# Changes to a minibinder against an arginine repressor

The target is the arginine repressor of an Alphaproteobacteria bacterium.

Target sequence: MSKPTHTRAALEDILTTRICRSHEDIQRELAKRSITITQASISRALTRIGAVKTHLPDGTIAYRLHKGTVTHRPNSPLSRNSVAHYMAERIIANGTVFVILGKPDSGRFLGTYVDDAALPSVAGTIAGGNTLLVIPFSHKNYAKTATDLQGLFPQTPFTSNT

Starting binder sequence: LIEELKDEIVRLAIRLFNIEQAFRRGEVPRDDEEKRAEYRRLKREYERVAAQLEREMEAEAAAQ

This is the structural model for those sequences.
Amino acid sequence: MSKPTHTRAALEDILTTRICRSHEDIQRELAKRSITITQASISRALTRIGAVKTHLPDGTIAYRLHKGTVTHRPNSPLSRNSVAHYMAERIIANGTVFVILGKPDSGRFLGTYVDDAALPSVAGTIAGGNTLLVIPFSHKNYAKTATDLQGLFPQTPFTSNT
Amino acid sequence: LIEELKDEIVRLAIRLFNIEQAFRRGEVPRDDEEKRAEYRRLKREYERVAAQLEREMEAEAAAQ
């Protein structure tokens, strides 16, 4: 007999590893795992796990889970914003660029978090290990970039390099 | 306890994120069942820890 946790686990796997553009695509993938459910059940299950239709970088529209989190409500303290706040430990503001130091292996996560904010003041980011380098668009943007980063990381201390 | 749960959530979120990126970028085959099973296990653990953290934060706020 199918159980809700079995179907939920299969759905999460499918949405992580496959591109599904419709309920029919999801239904087909579930059938490969011997799970038969109705369109209405798929709709309710997607809502329960927080799956959303989103635009991928290549212009494809597909069902996706939130990045690395389970979201029961939009403003949960466990949203992606909250998790990013917990990851970032220090921001070094040296007058030219910003160095965000975070938990081990957090650099790529933090880079995606900053990039998703689409800050006009930022030319780009470079991530490594526990570190994210944030490059202001120009020297005129440095102060704006600092303000924007304080907004993205309101609890992370800034340190000036001597 | 709350700070320990925050640390655990961060570790789980990074692991989940890395697996998601590996699939998205084609670094692992989409039918890699071992990696998919790992993702499902981590997601369940994330949900368990997240629920516990929410309960603890609500309890702390109510104790004021």
């Amino acid at each position: 007999m199918s159980k809700p946790t079995h179907t939920r686990a299969a759905l999460e796997d499918i949405l992580t590893t496959r591109i599904c553009r419709s309920h029919e695509d999801i239904q087909r993938e579930l059938a490969k795992r011997s799970i038969t459910i109705t369109q209405a059940s798929i709709s309710r299950a997607l809502t329960r796990i927080g799956a959303v239709k989103t635009h991928l970088p290549d212009g494809t529209i597909a069902y996706r889970l939130h990045k690395g989190t389970v979201t029961h409500r939009p403003n949960s303290p466990l949203s992606r914003n909250s998790v990013a706040h917990y990851m970032a430990e220090r921001i070094i503001a040296n007058g030219t660029v910003f160095v965000i130091l975070g938990k081990p292996d957090s650099g790529r996560f933090l880079g995606t978090y900053v990039d998703d904010a689409a800050l006009p003041s930022v030319a780009g980011t470079i991530a490594g290990g526990n570190t994210l380098l944030v490059i202001p668009f120009s020297h005129k943007n440095y102060a704006k970039t600092a303000t924007d980063l304080q907004g993205l990381f309101p609890q992370t201390p800034f340190t000036s390099n001597t | 306890l709350i700070e320990e749960l925050k640390d655990e959530i961060v570790r789980l979120a990074i692991r989940l994120f890395n697996i998601e990126q590996a699939f998205r970028r084609g670094e692992v085959p989409r039918d890699d069942e071992e990696k998919r099973a790992e993702y499902r296990r981590l997601k369940r653990e994330y949900e368990r820890v997240a629920a516990q953290l929410e309960r603890e934060m609500e309890a702390e706020a109510a104790a004021q």

All structures and outcomes here are computed predictions, and none has been measured.

1. What happens on changing the binder's arginine 36 to tyrosine and glutamate 54 to leucine? Both lie in helix 2, where Arg36 has no steady target contact and Glu54 rests against the target's Pro77 and Leu78. The mutant ranks lower than the starting design. It cannot be placed reliably on the target, so whether losing either charge matters is unclear.

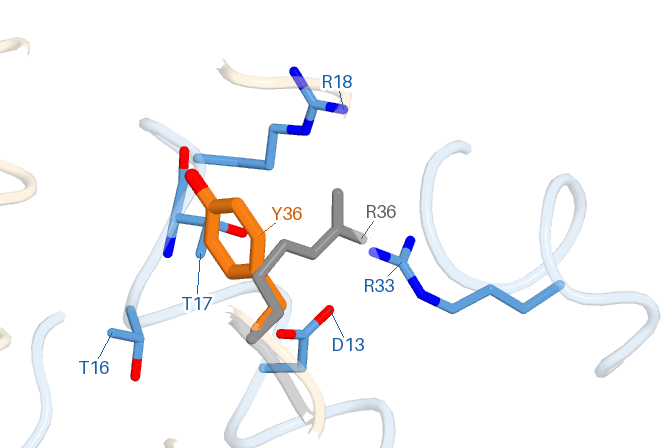
Arginine 36 to tyrosine, overlaid on the earlier pose near target Asp13, Thr17 and Arg33, with the old side chain gray, the new one orange and target residues blue. In every panel, a dashed line is a polar contact in that particular model; the text counts only contacts that most of the models share.

2. What about phenylalanine 17 to leucine with arginine 44 to valine? Phe17, in helix 1, lies against the target's Arg108, Phe109 and Thr112, while Arg44 makes no lasting contact. Predicted affinity is lower, and the pose is uncertain. Leucine may cover that patch less well than an aromatic ring, though valine could also weaken helix 2.

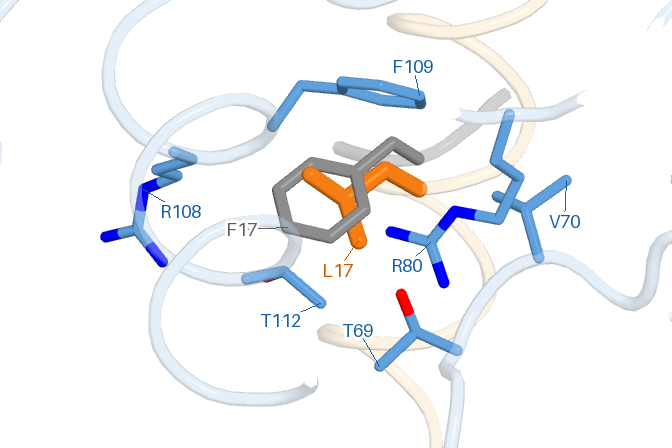
Phenylalanine 17 to leucine, with target Arg108, Phe109 and Thr112.

3. How does the binder fare with glutamate 20 to leucine and lysine 43 to proline? Glu20 grazes the target's Gly68, and Lys43 has no regular partner. This mutant ranks far lower, with no dependable pose. Proline lacks a backbone amide hydrogen and may disrupt helix 2, but its effect cannot be separated from the leucine's.

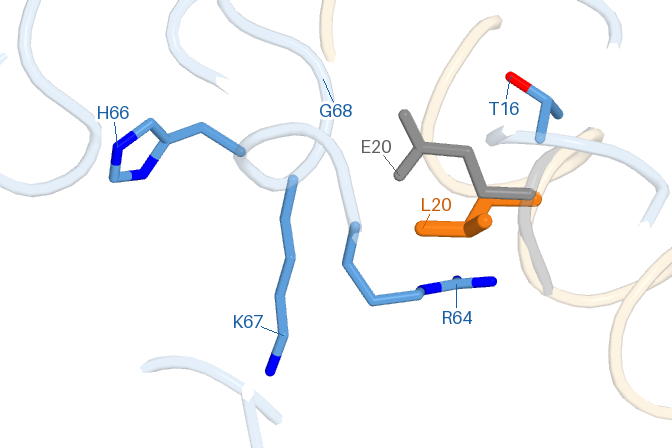
Glutamate 20 to leucine, overlaid on the earlier pose near target Arg64, His66 and Gly68.

4. What follows from lysine 43 to glutamate and alanine 50 to glycine? Lys43 has no steady contact, and Ala50 sits against the target's Leu78. Predicted affinity is higher, making this the best design so far, and both changes carry forward. The pose shifts: Glu43 forms a salt bridge with the target's Arg64, Gly50 only brushes Leu78, and the binder's Leu53 gains contact with the target's Tyr86. The charge reversal, the room left by glycine or both may favor the new fit.

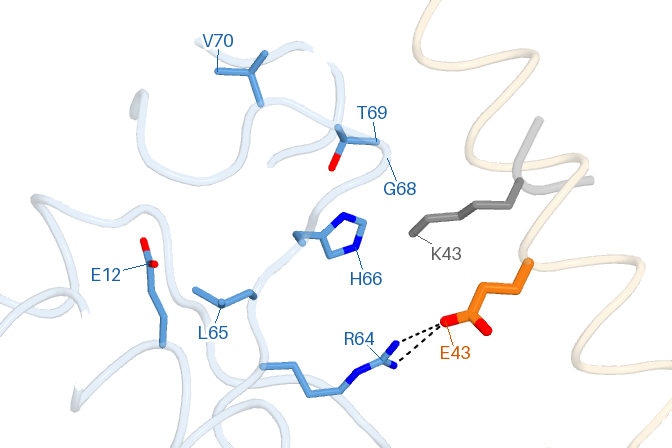
Lysine 43 to glutamate, with target Arg64, Leu65 and His66.

5. What do isoleucine 14 to methionine and phenylalanine 23 to leucine do? In helix 1, Ile14 contacts the target's Met87, Asp105 and Ser106, and Phe23 its Pro57 and Asp58. The pair is predicted to impair binding greatly compared with the best design so far. Met14 additionally reaches the target's Phe109, while Leu23 keeps only Pro57. The binder's Tyr46 gains the target's Val83, but binder Asp7 loses its salt bridge to target Lys103. The longer methionine may fit poorly despite its extra contact.

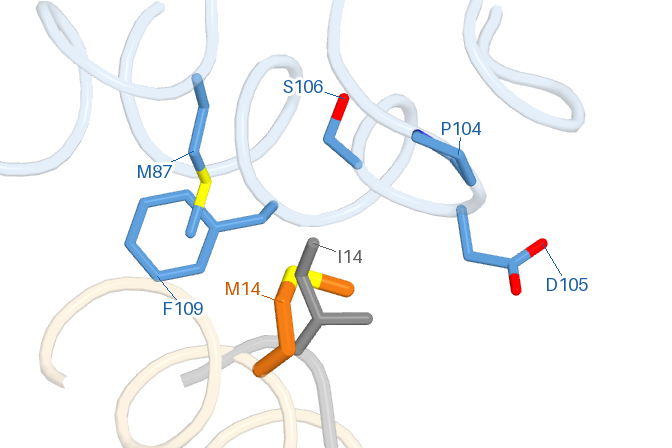
Isoleucine 14 to methionine, with target Met87, Asp105, Ser106 and Phe109.

6. Does it matter if we change arginine 24 to leucine and glutamine 52 to arginine? Arg24 skims the target's His55, and Gln52 has no steady partner. The mutant ranks about the same and is set aside. Neither new residue engages the target. The pose moves, separating binder Phe23 from target Pro57 and binder Glu43 from target Arg64, which suggests those contacts are dispensable.

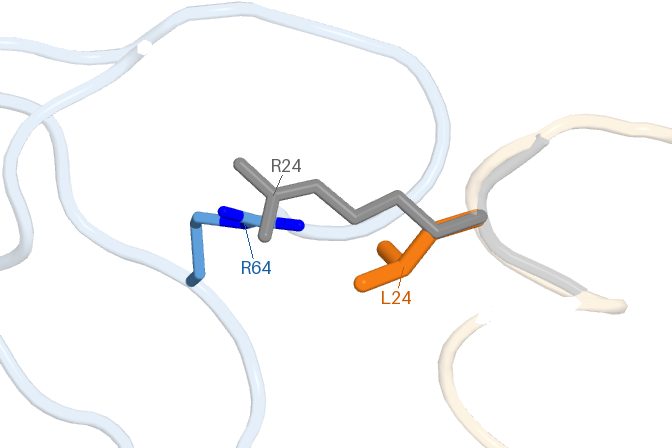
Arginine 24 to leucine near target Arg64, with the old binder overlaid on the new pose.

7. What comes of aspartate 7 to proline and glutamate 54 to isoleucine? In the best design so far, Asp7 forms a salt bridge with the target's Lys103, while Glu54 forms one with its Arg73 and touches its Pro77. Predicted affinity is much lower. Pro7 makes no steady contact, Ile54 lies against the target's Pro77 and Leu78, and binder Leu53 leaves target Tyr86. Losing the charge pairs probably costs something, and proline may also distort helix 1.

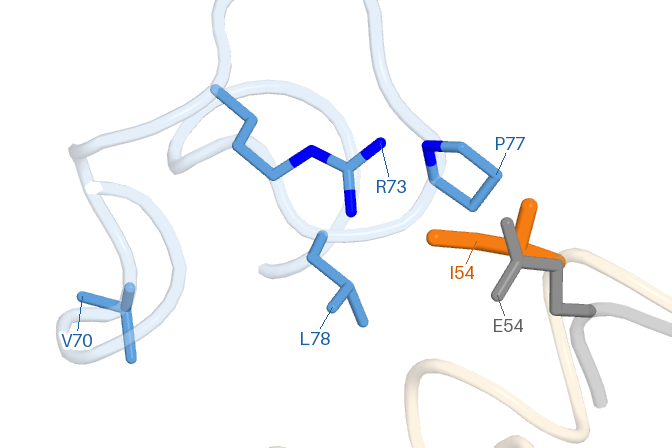
Glutamate 54 to isoleucine, with target Arg73, Pro77 and Leu78.

8. And leucine 53 to isoleucine with glutamate 54 to tryptophan? Leu53 contacts the target's Pro77 and Tyr86, next to Glu54's salt bridge with target Arg73. The mutant ranks lower. Ile53 meets the target's Leu78 instead, Trp54 spreads over its Val70, Pro77 and Leu78, and binder Ile9 loses Leu78. The added hydrophobic surface apparently does not make up for the lost salt bridge and rearranged packing.

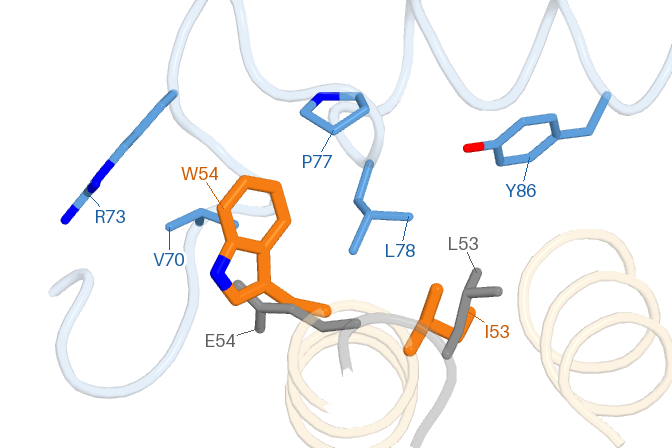
Glutamate 54 to tryptophan and leucine 53 to isoleucine, with target Arg73, Pro77, Leu78 and Tyr86.

9. What is the effect of lysine 6 to arginine and glutamate 20 to aspartate? Lys6 lies along the target's Tyr86, and Glu20 lightly touches its Pro57. These changes are predicted to impair binding. Both new residues keep those partners, but the pose shifts, breaking binder Asp7's salt bridge to target Lys103 and pulling binder Ile9 and Leu53 off Tyr86. Side-chain shape seems to matter even when charge is preserved.

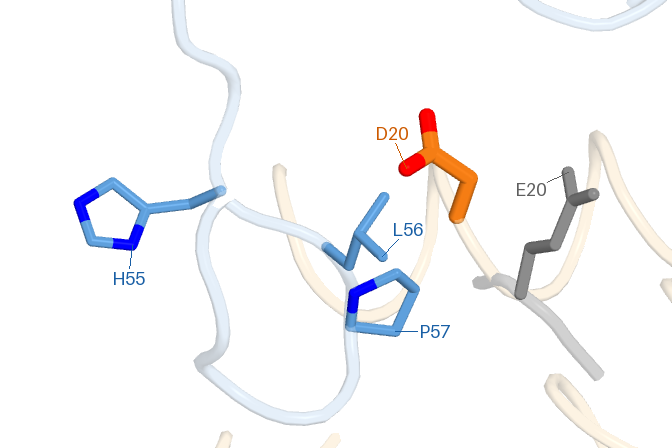
Glutamate 20 to aspartate, with target His55, Leu56 and Pro57.

10. How do valine 10 to lysine and arginine 36 to leucine affect the binder? Val10 nestles among the target's Tyr86, Met87 and Lys103, while Arg36 just reaches its Asp58. The mutant ranks far lower, and its placement is uncertain. A long, positive side chain probably suits neither this largely hydrophobic patch nor the neighboring Lys103, although Leu36 may contribute.

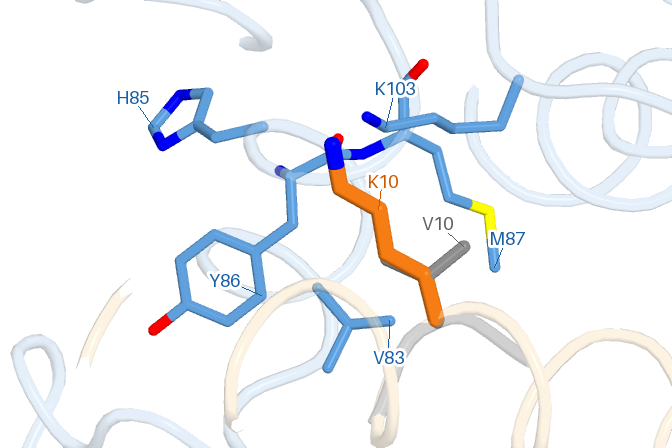
Valine 10 to lysine, overlaid on the earlier pose near target Tyr86, Met87 and Lys103.

11. What if we change glutamine 21 to isoleucine and glutamate 43 to asparagine? Gln21 rests against the target's Arg108, and Glu43 pairs with its Arg64. Predicted affinity is lower. Ile21 hardly reaches Arg108, and the neutral Asn43 has no steady partner. Either loss could matter, but mutant 6 gives up the same salt bridge without apparent cost.

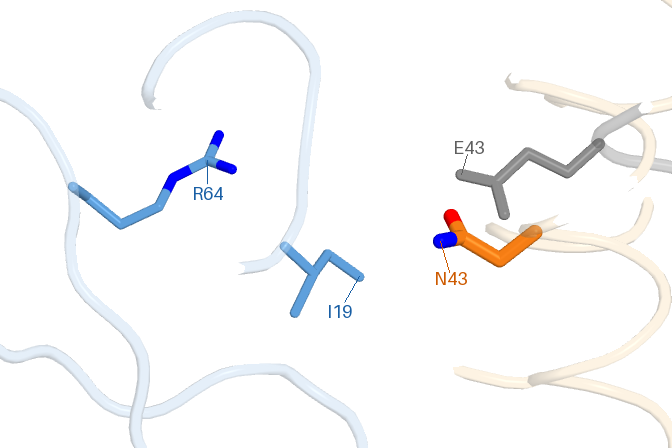
Glutamate 43 to asparagine, with target Ile19 and Arg64.

12. Where do phenylalanine 23 to methionine and leucine 53 to glycine lead? Phe23 contacts the target's Pro57 and Asp58, and Leu53 its Pro77 and Tyr86. The design ranks much lower. Met23 keeps both partners, but Gly53 only grazes the target's Leu78. In the shifted pose, binder Met57 gains Leu78, while binder Ile9 loses Leu78 and Tyr86 and binder Glu54 loses Pro77. Removing the leucine side chain plausibly loosens this hydrophobic cluster.

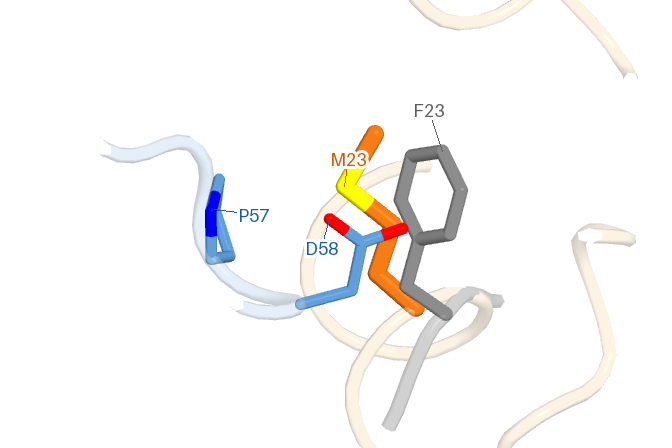
Phenylalanine 23 to methionine near target Pro57 and Asp58, with the old binder overlaid on the new pose.

13. What about phenylalanine 23 to lysine with glutamate 47 to serine? Phe23 meets the target's Pro57 and Asp58, whereas Glu47 has no lasting contact. Predicted affinity is essentially unchanged, and the changes are not kept. Neither new residue holds the target, and as the pose moves, binder Ile9 leaves target Tyr86 and binder Glu43 leaves target Arg64. The ring at 23 seems optional, hinting that the accompanying changes matter more in mutants 5 and 12.

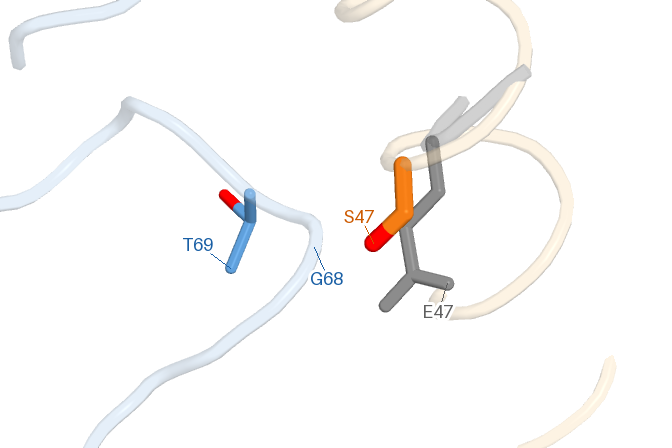
Glutamate 47 to serine, with target Gly68 and Thr69.

14. What results from arginine 24 to serine and glutamate 47 to asparagine? Arg24 brushes the target's His55, and Glu47 has no steady partner. The mutant ranks level with the best design so far, which stays in place. Ser24 skims the target's Pro57 and Asn47 its Leu78, so both positions look peripheral.

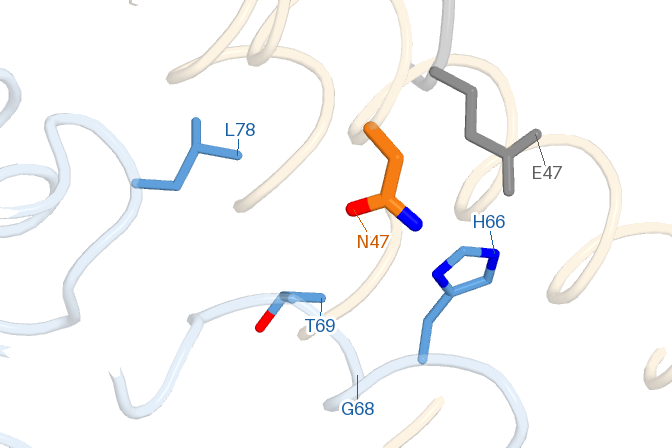
Glutamate 47 to asparagine, with target His66, Thr69 and Leu78.

15. How do arginine 24 to leucine and tyrosine 46 to leucine fare together? Arg24 grazes the target's His55, while Tyr46, in helix 2, lies against its Leu78. The pair is predicted to improve binding and carries forward as the best design so far. Leu24 makes no steady contact, Leu46 keeps Leu78, and binder Met57 leaves target Pro77. A smaller, fully nonpolar side chain may fit Leu78 better. Leu24 also appears in the neutral mutant 6, which points toward position 46, though neither change is tested alone.

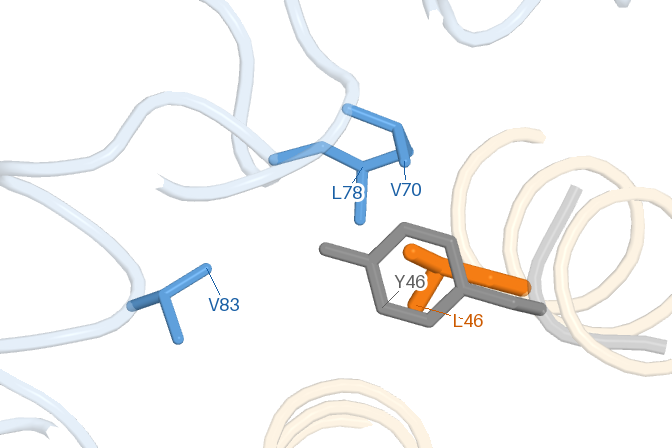
Tyrosine 46 to leucine, with target Val70, Leu78 and Val83.

16. What happens with valine 28 to isoleucine and arginine 30 to proline? Both sit in the loop between the binder's helices, without steady target contacts. The ranking stays about the same, and neither change is adopted here. The pose shifts, but both new residues remain free of the target. A loop generally accommodates proline more easily than a helix does.

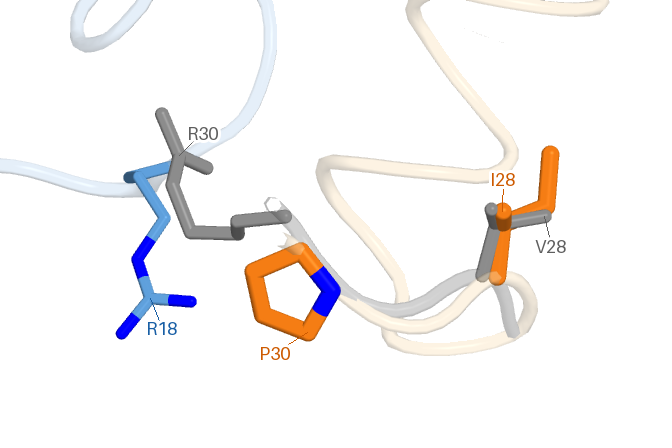
Arginine 30 to proline and valine 28 to isoleucine near target Arg18, with the old binder overlaid on the new pose.

17. What follows from isoleucine 14 to phenylalanine and tyrosine 39 to tryptophan? Ile14 sits against the target's Met87, Asp105 and Ser106, and Tyr39 has no regular partner. Predicted affinity is far lower, with no reliable pose. Together with mutant 5, this suggests little room for a longer or bulkier residue at 14, although the tryptophan could also interfere.

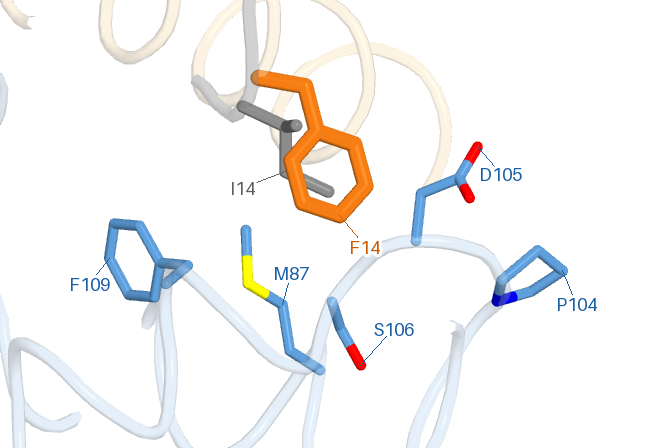
Isoleucine 14 to phenylalanine, with target Met87, Asp105, Ser106 and Phe109.

18. What do leucine 16 to glutamine and valine 28 to isoleucine do? Neither Leu16, in helix 1, nor Val28, in the loop, steadily touches the target. The mutant ranks higher, and both changes are kept. The pose shifts, but neither new residue gains a steady partner, so their contacts do not explain the gain.

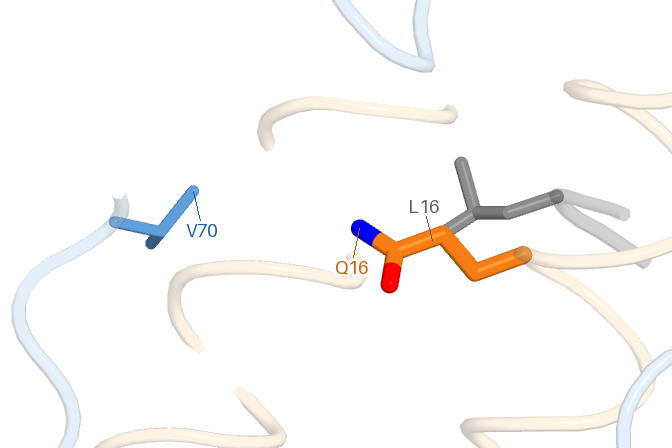
Leucine 16 to glutamine, with target Val70.

Mutant 18 is the best design overall, ranking far higher than the start, with a confidently predicted interface. It carries Gln16, Leu24, Ile28, Glu43, Leu46 and Gly50.

Final binder sequence: LIEELKDEIVRLAIRQFNIEQAFLRGEIPRDDEEKRAEYRRLERELERVGAQLEREMEAEAAAQ

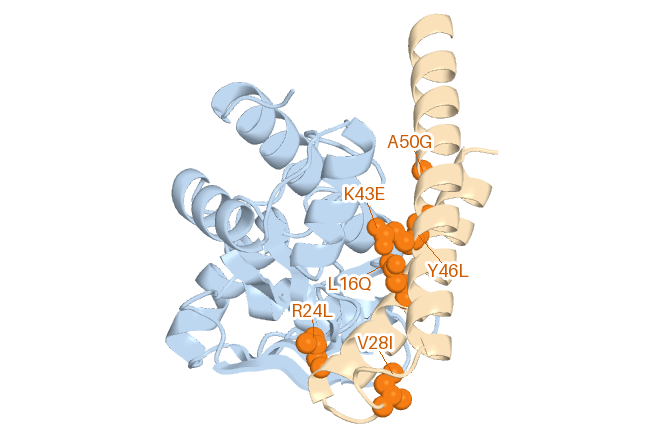
The final complex, with the target pale blue, the binder pale orange and side chains that differ from the start as orange spheres.

What does this target want from a binder? Since every mutant pairs changes, the preferences at single positions are inferences. In helix 1, the predictions favor compact hydrophobic residues at 10 and 14, against the target's Met87 and its neighbors, and an aromatic ring at 17, against its Arg108, Phe109 and Thr112. The binder's Asn18 adds a hydrogen bond to that Arg108 in the final model.

They also favor a hydrophobic cluster around the target's Pro77, Leu78 and Tyr86, supplied by the binder's Ile9, Leu46 and Leu53, with Lys6 alongside Tyr86. Acidic side chains suit binder positions 7 and 54, opposite the target's Lys103 and Arg73. Binder Glu43's salt bridge is absent from the final model and seems optional, while positions 23, 24, 47 and the loop sites tried appear tolerant.

The predictions argue against proline within the binder's helices, a positive charge at 10, a longer or bulkier residue at 14, glycine at 53, and trading the glutamate at 54 for a hydrophobic side chain.